Student: A histidine sits in the middle of the site on our target, a PRD domain-containing protein from Enterobacterales.

The target sequence is: METRLKILYDAQVIDSAVYFGMLNVLTRLEQHWQLSIRHSQGEMLITHMANALMRASQGQVIPAIDDEILKEIETTAVFANIREINNDLLSLFTFQVPDYEVGYLLANLYGLHLAQQTAC

The starting minibinder, of 92 residues, is: QKEREKNKQANVKQYILIQAAIDYKEEVKSPKLSKEEKEEAKKEGKEALKKAKEIIEENKGKSPELVKNLKRILKQLKEIVEELVEFVDKNN

Computed backbone of the complex, before any changes:
Amino acid sequence: METRLKILYDAQVIDSAVYFGMLNVLTRLEQHWQLSIRHSQGEMLITHMANALMRASQGQVIPAIDDEILKEIETTAVFANIREINNDLLSLFTFQVPDYEVGYLLANLYGLHLAQQTAC
Amino acid sequence: QKEREKNKQANVKQYILIQAAIDYKEEVKSPKLSKEEKEEAKKEGKEALKKAKEIIEENKGKSPELVKNLKRILKQLKEIVEELVEFVDKNN
């Protein structure tokens, strides 16, 4: 988790604002939301969020999440919780995240939620 | 309803793999990322492609629309991973 963020920071893939903000995200997920993140689904979320925030800060655009996939997430029973978690995490950063990046973040948070169900 | 929820899980898992491959493709463009880290990103992209194929196999025989969508997403992922591999092989 932290090692992955450090690699991205040292390689200048992400800047210091994103790096230190993402360290706060780790703390928030574990201490406030009491989520298990120290596994492959957590690694994917953290890596994607770091890259998405960096893209947002630079105005970079990537292909948006398929609308059909986002609609499927929105119809889950857990969507309200996932959205609340995402809003809380994004509140740690001062710049805005475009809607298409939010879609990817919600997908990753849904994947993290699924990992909680199998983490015995 | 349980079947619909598992179909949603499959679609979302498949799409998360696209996002991971995009991230790896962008990372390897950094000149300060080591050759070893670029080779690891290439390996991870290939692993994402393998996982996407496994998701299709796990859902083989379910609704034709689910399988069609999983294969459409796989095609997108394959293109991204091919670009990642080509970039690393050319520049590493």
């Amino acid at each position: 988790m932290e090692t992955r963020l450090k690699i991205l920071y040292d390689a200048q893939v992400i800047d210091s604002a994103v790096y230190f903000g993402m360290l706060n995200v780790l703390t928030r997920l574990e201490q406030h939301w009491q989520l298990s993140i120290r596994h492959s689904q957590g690694e994917m979320l953290i890596t994607h969020m770091a890259n998405a925030l960096m893209r947002a800060s630079q105005g970079q655009v990537i292909p948006a999440i398929d609308d059909e996939i986002l609609k499927e997430i929105e119809t889950t029973a857990v969507f309200a919780n996932i959205r609340e978690i995402n809003n809380d995490l994004l509140s740690l950063f001062t710049f805005q995240v475009p809607d298409y990046e939010v879609g990817y973040l919600l997908a990753n948070l849904y994947g993290l939620h699924l990992a909680q169900q199998t983490a015995c | 309803q349980k079947e619909r929820e598992k179909n949603k899980q499959a679609n979302v898992k498949q799409y998360i793999l696209i996002q991971a491959a995009i991230d790896y493709k962008e990372e390897v463009k950094s000149p300060k990322l080591s050759k070893e880290e670029k080779e690891e990103a290439k390996k991870e992209g290939k692993e994402a492609l393998k996982k996407a194929k496994e998701i299709i196999e796990e859902n083989k025989g379910k609704s034709p629309e689910l399988v069609k969508n999983l294969k459409r997403i796989l095609k997108q992922l394959k293109e991204i991973v091919e670009e990642l591999v080509e970039f690393v092989d050319k520049n590493n």

Tutor: That is target H48, and the binder's first helix runs across it. The structures and binding effects here are computed estimates that only experiments could confirm.

Student: In the first trial, does the binder bind better with Y24W and E26D?

Tutor: No, predicted binding is about the same. Binder position 24 only grazes target R4 with either ring. D26 forms a salt bridge to target R55 that E26 lacks, without evident benefit. The starting design remains the current lead.

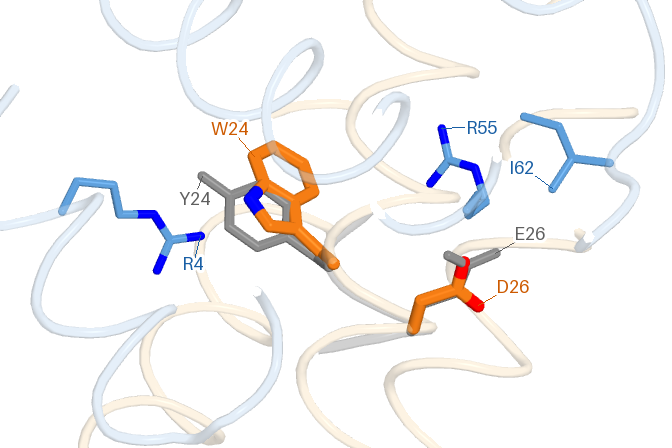
Y24W and E26D near target R4, R55 and I62, with old side chains gray, new ones orange and target residues blue. Here and below, any dashes link polar atoms that lie close in one sampled model; the text counts only contacts that most of the models share.

Student: Would I16E be worth keeping?

Tutor: Not especially; modelled binding barely changes. Binder I16 rests against target M44, A107 and N108. Glutamate keeps only M44 of these, but hydrogen-bonds to target Q41, which may compensate.

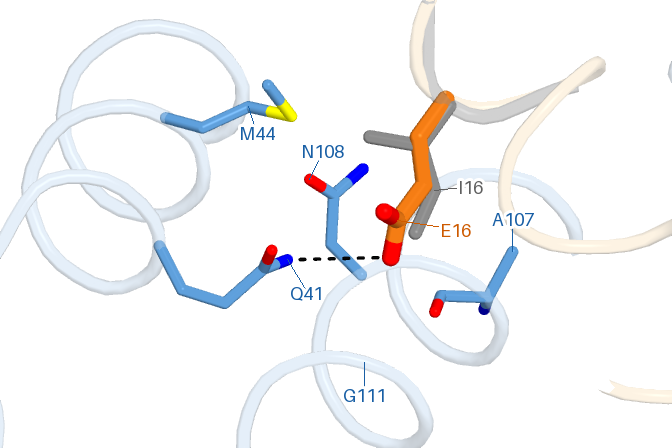
I16E among target Q41, M44, A107 and N108.

Student: Does Q9E make the binder stick better?

Tutor: No, computed binding stays roughly where it is. Both side chains lie against target Y110 and L114. Binder K13 gains contact with L114, while binder E5 loses its hydrogen bond to Y110.

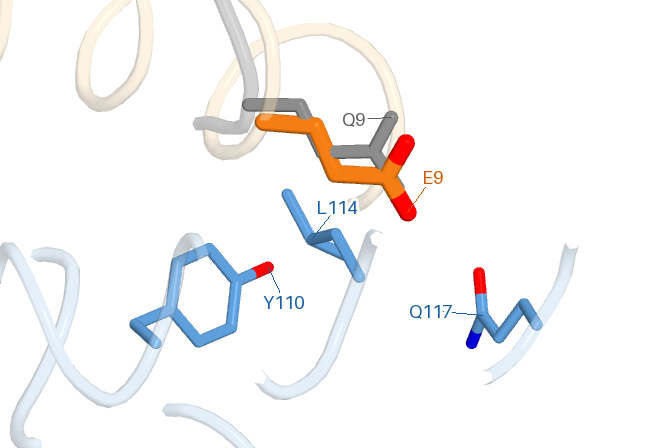
Q9E beside target Y110 and L114.

Student: Is binding better with I16Q and E27K together?

Tutor: No, it is predicted to be far worse. The pair removes a hydrophobic side chain beside target M44 and reverses a charge paired with target R4. No reliable bound arrangement emerges, so the new contacts are unknown, and neither replacement can be blamed alone.

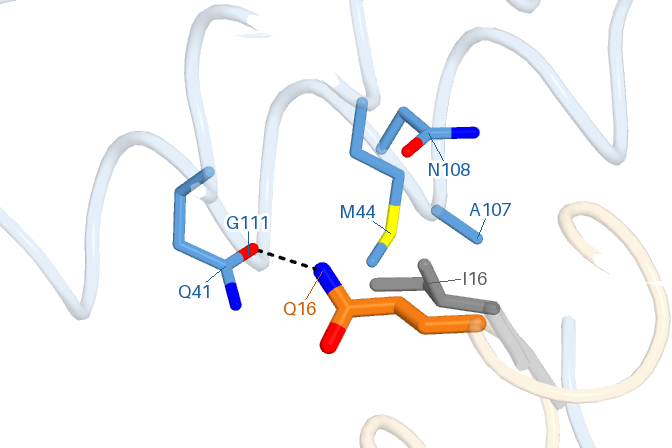
I16Q with target M44, A107 and N108.

Student: Would K8L with E26Q be worth adopting?

Tutor: Yes, predicted binding improves, making this the current lead. Binder L8 gives up lysine's hydrogen bond to target T75, keeps contact with target E72 and adds I73 and Y110, suitable neighbours for a hydrophobic side chain. Binder Q26 hydrogen-bonds to target N51 and R55, and the binder's own R4 pairs with E72. Either replacement could be responsible.

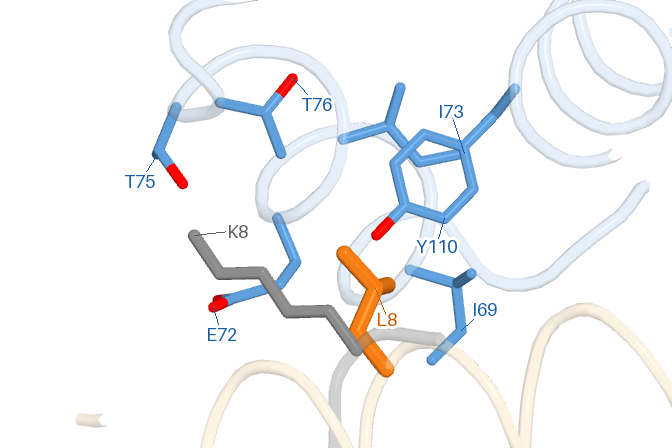
K8L among target E72, I73, T75 and Y110.

Student: Do Y15R, Q19L, L33V and E37N tighten binding?

Tutor: No, it is expected to stay about level. Binder R15 turns a hydrogen bond with target D66 into a salt bridge, while L19 still touches target H48 and Y104 but loses the hydrogen bonds to H48 and N108. In the binder's loop, V33 keeps contact with target A11; on its second helix, N37 only brushes target I7. Gains and losses may cancel.

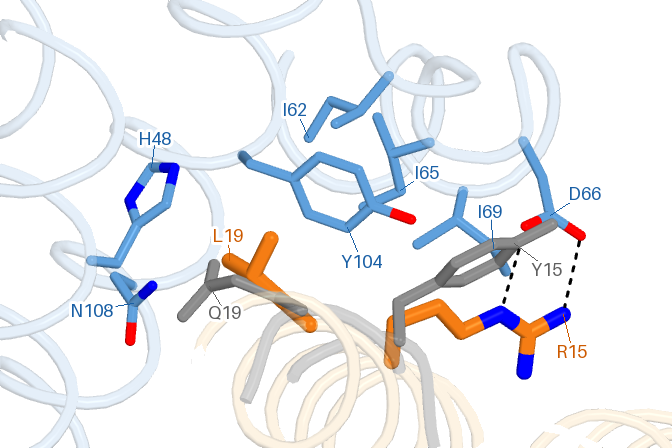
Y15R and Q19L near target H48, D66, Y104 and N108.

Student: Does the binder do better with Q19S?

Tutor: Yes, far better in the predictions, and it becomes the current lead. Like glutamine, serine touches target H48 and Y104 and hydrogen-bonds to N108. Nearby, binder I16, I18 and D23 gain packing against target A107, Y104 and H48 respectively. The smaller side chain probably lets the helix settle closer.

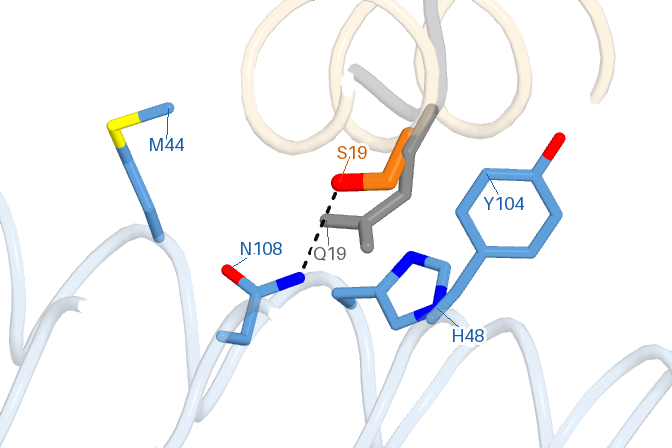
Q19S beside target H48, Y104 and N108.

Student: Would you keep Q1S, Y15E, I18V and E65K?

Tutor: Yes, computed binding improves, so all four join the current lead. K65, on the binder's third helix, gains a salt bridge to target E68. Binder E15 retains contact with target I65 and I69, though its charge sits near the similarly negative D66. Binder V18 still meets target Y104, and position 1 has no lasting contact. The new bridge may help, but this trial cannot apportion credit.

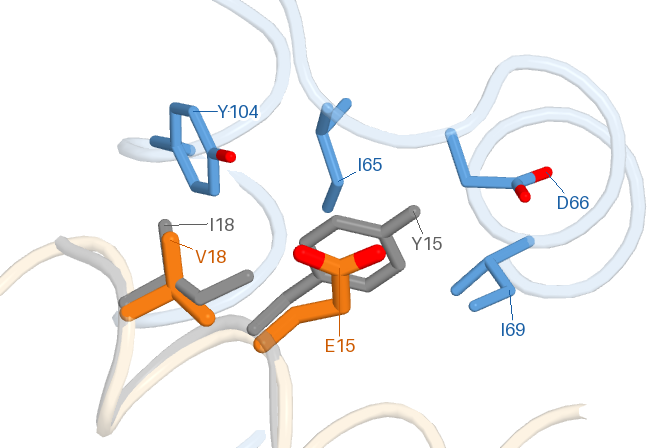
Y15E and I18V near target I65, D66, I69 and Y104.

Student: Does K32T make it stick better?

Tutor: No, predicted binding hardly moves. In the binder's loop, threonine stays against target A11 and hydrogen-bonds to its backbone, but loses lysine's contact with target Q12.

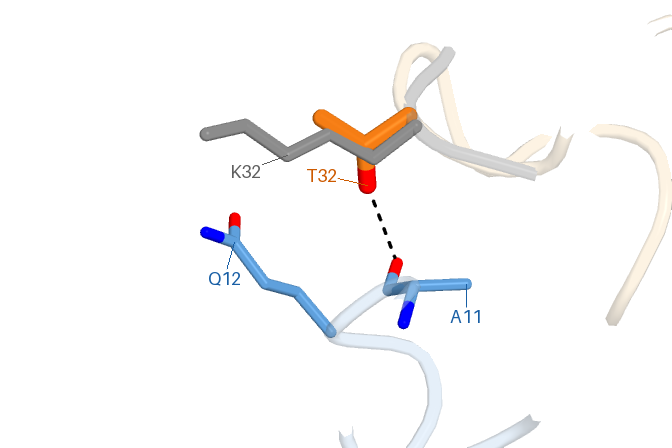
K32T beside target A11 and Q12.

Student: Is binding better with S19R, I22A, D23K and K32L?

Tutor: No, it is modelled as far worse. Binder D23 hydrogen-bonds to target H48 and pairs with R55; lysine loses both interactions and approaches the target's positive R4. Binder R19 brings another positive charge near R55. Binder A22 loses isoleucine's packing against target I62 and Y104, while L32 preserves the loop's contacts. Repulsion and lost packing plausibly both contribute.

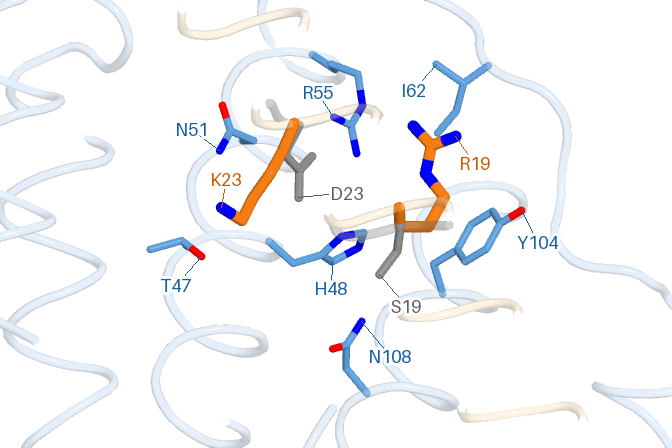
S19R and D23K among target H48, N51, R55 and Y104.

Student: Would R72A be worth keeping?

Tutor: Not especially; expected binding barely changes. Alanine removes a salt bridge from the binder's third helix to target D66, suggesting that this pairing is dispensable.

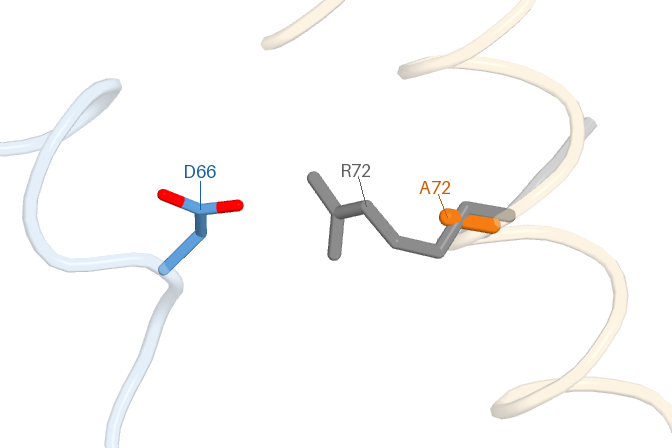
R72A opposite target D66.

Student: Does E37F strengthen the grip?

Tutor: No, computed binding stays roughly level. Glutamate already leans on target I7 from the binder's second helix, and the aromatic ring finds no additional partner.

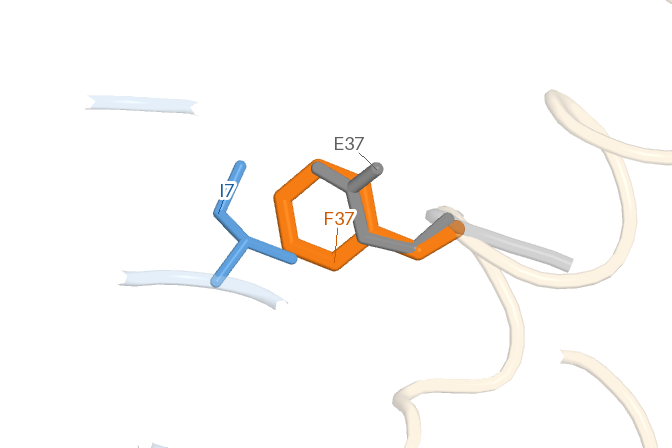
E37F beside target I7.

Student: Does the binder bind better with E27R?

Tutor: No, the prediction is about the same. Binder E27 pairs with target R4, hydrogen-bonds to N51 and touches target L8 and V13. Arginine keeps only the L8 packing and puts like charges together. However, binder E44 now pairs with target R4, perhaps making up the loss.

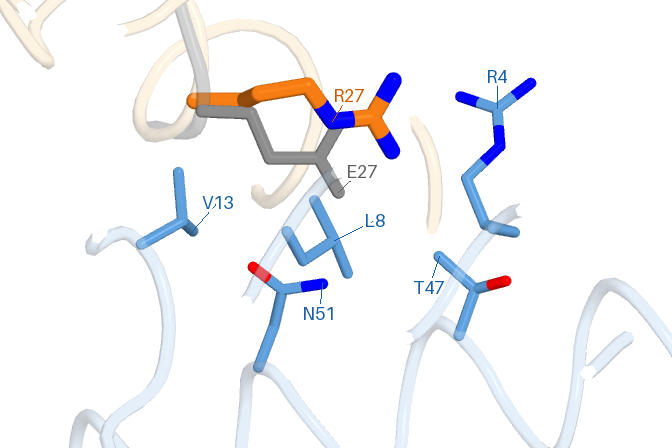
E27R among target R4, L8, V13 and N51.

Student: Would L8Y, D23N, E27R and I73M be worth adopting together?

Tutor: No, predicted binding declines sharply. The variant has no dependable placement from which to read contacts. In the current lead, binder L8 fits against target I73 and Y110, D23 pairs with target R55, and binder I73 just grazes target I69. Since E27R alone is tolerated, crowding at position 8 or losing both acids might explain it.

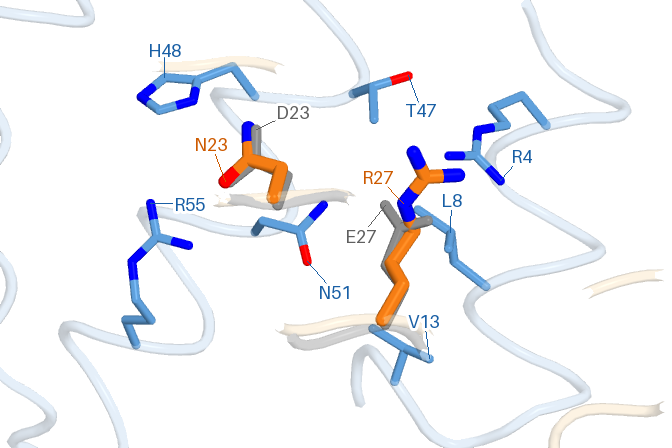
D23N and E27R, superimposed on the earlier design's pose, near target R4, H48, N51 and R55.

Student: Do E15H, S19G, D23K and R72Q make it stick better?

Tutor: No, they make modelled binding far worse. Binder G19 scarcely reaches target H48 and Y104 and loses the hydrogen bond to N108. Binder K23 hydrogen-bonds to target T47 but abandons H48 and R55. Binder H15 keeps its position's packing, and Q72 drops a seemingly dispensable bridge, so positions 19 and 23 are the likelier causes.

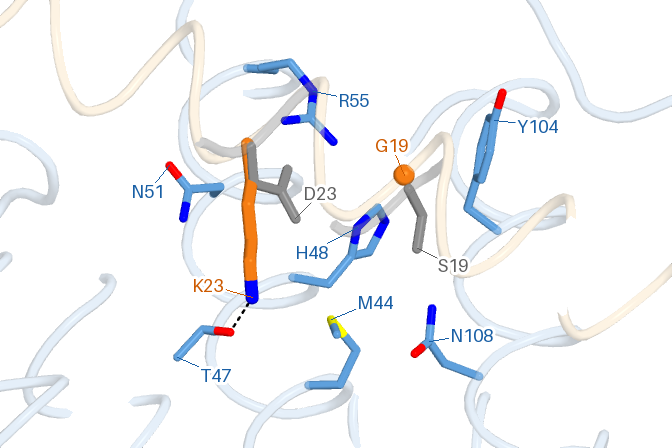
S19G and D23K near target T47, H48, R55 and N108.

Student: Is binding better with E27L?

Tutor: No, it is predicted to be much the same. Leucine keeps the hydrophobic contacts with target L8 and V13 but loses the polar ones, and binder E44 again takes over the bridge to target R4.

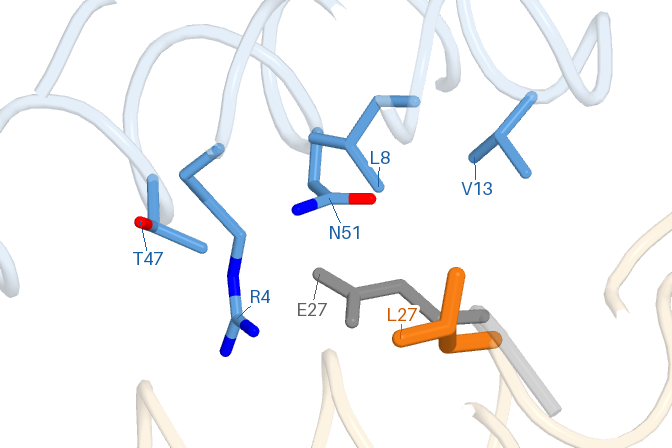
E27L beside target R4, L8 and V13.

Student: Would V18Y with E27S be worth keeping?

Tutor: Not especially; computed binding changes little. Binder Y18 meets target Y104 as valine does, while S27 retains only target V13 and binder E44 pairs with target R4. Binder S19 loses its hydrogen bond to target N108 and its packing against H48, perhaps offset by a new bond from binder E15 to the backbone of target D66.

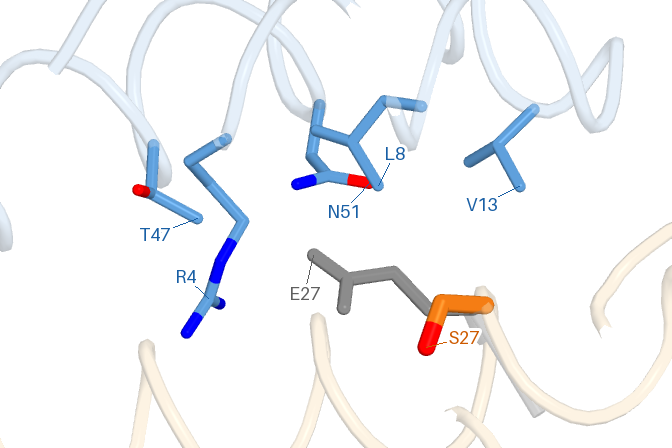
E27S near target R4, V13 and N51.

Student: Does N11R improve the hold?

Tutor: No, expected binding stays roughly where it is. Arginine preserves contact with target I69 and adds a salt bridge to E72. Such pairs often bring little, because water competes for both charges.

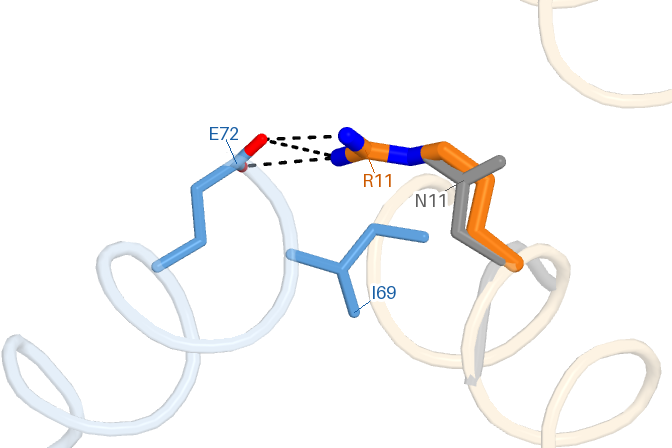
N11R beside target I69 and E72.

Student: Which design comes out best overall?

Tutor: The one carrying Q1S, K8L, Y15E, I18V, Q19S, E26Q and E65K, which is predicted to bind far better than the start, with a confidently modelled interface.

Its sequence is: SKEREKNLQANVKQEILVSAAIDYKQEVKSPKLSKEEKEEAKKEGKEALKKAKEIIEENKGKSPKLVKNLKRILKQLKEIVEELVEFVDKNN

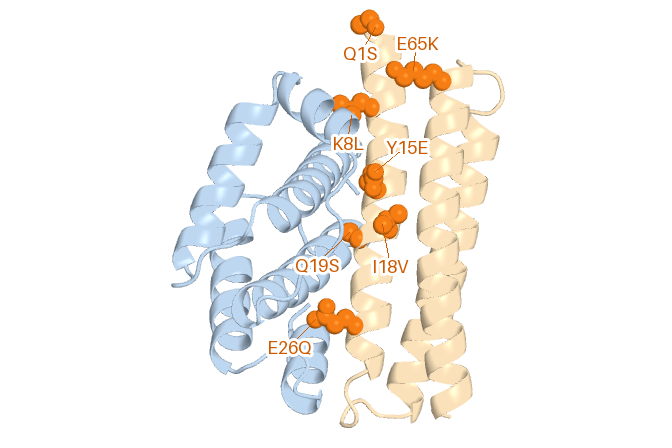
The final complex, with the target pale blue, the binder pale orange and side chains that differ from the start as orange spheres.

Student: So what does this target want from a binder?

Tutor: The predictions favor a closely seated first helix. The clearest preference is for small, polar serine at binder position 19, facing target H48, Y104 and N108. They also favor aspartate at 23, facing target H48 and R55: every variant without it fares far worse, though each carries other replacements too.

Hydrophobic binder residues at 8, 12, 16, 18 and 22 supply packing along the target from Y110 and I73 to Y104 and I62, although 16 tolerates glutamate. Binder L8, Q26 and K65 belong to favorable combinations, with their individual worth unresolved. Positions 27, 32, 37 and 72 are more forgiving, and an extra salt bridge does not guarantee a gain.

The predictions argue against combinations that remove the acid at 23, especially with arginine or glycine at 19, and against pairing I16Q with E27K.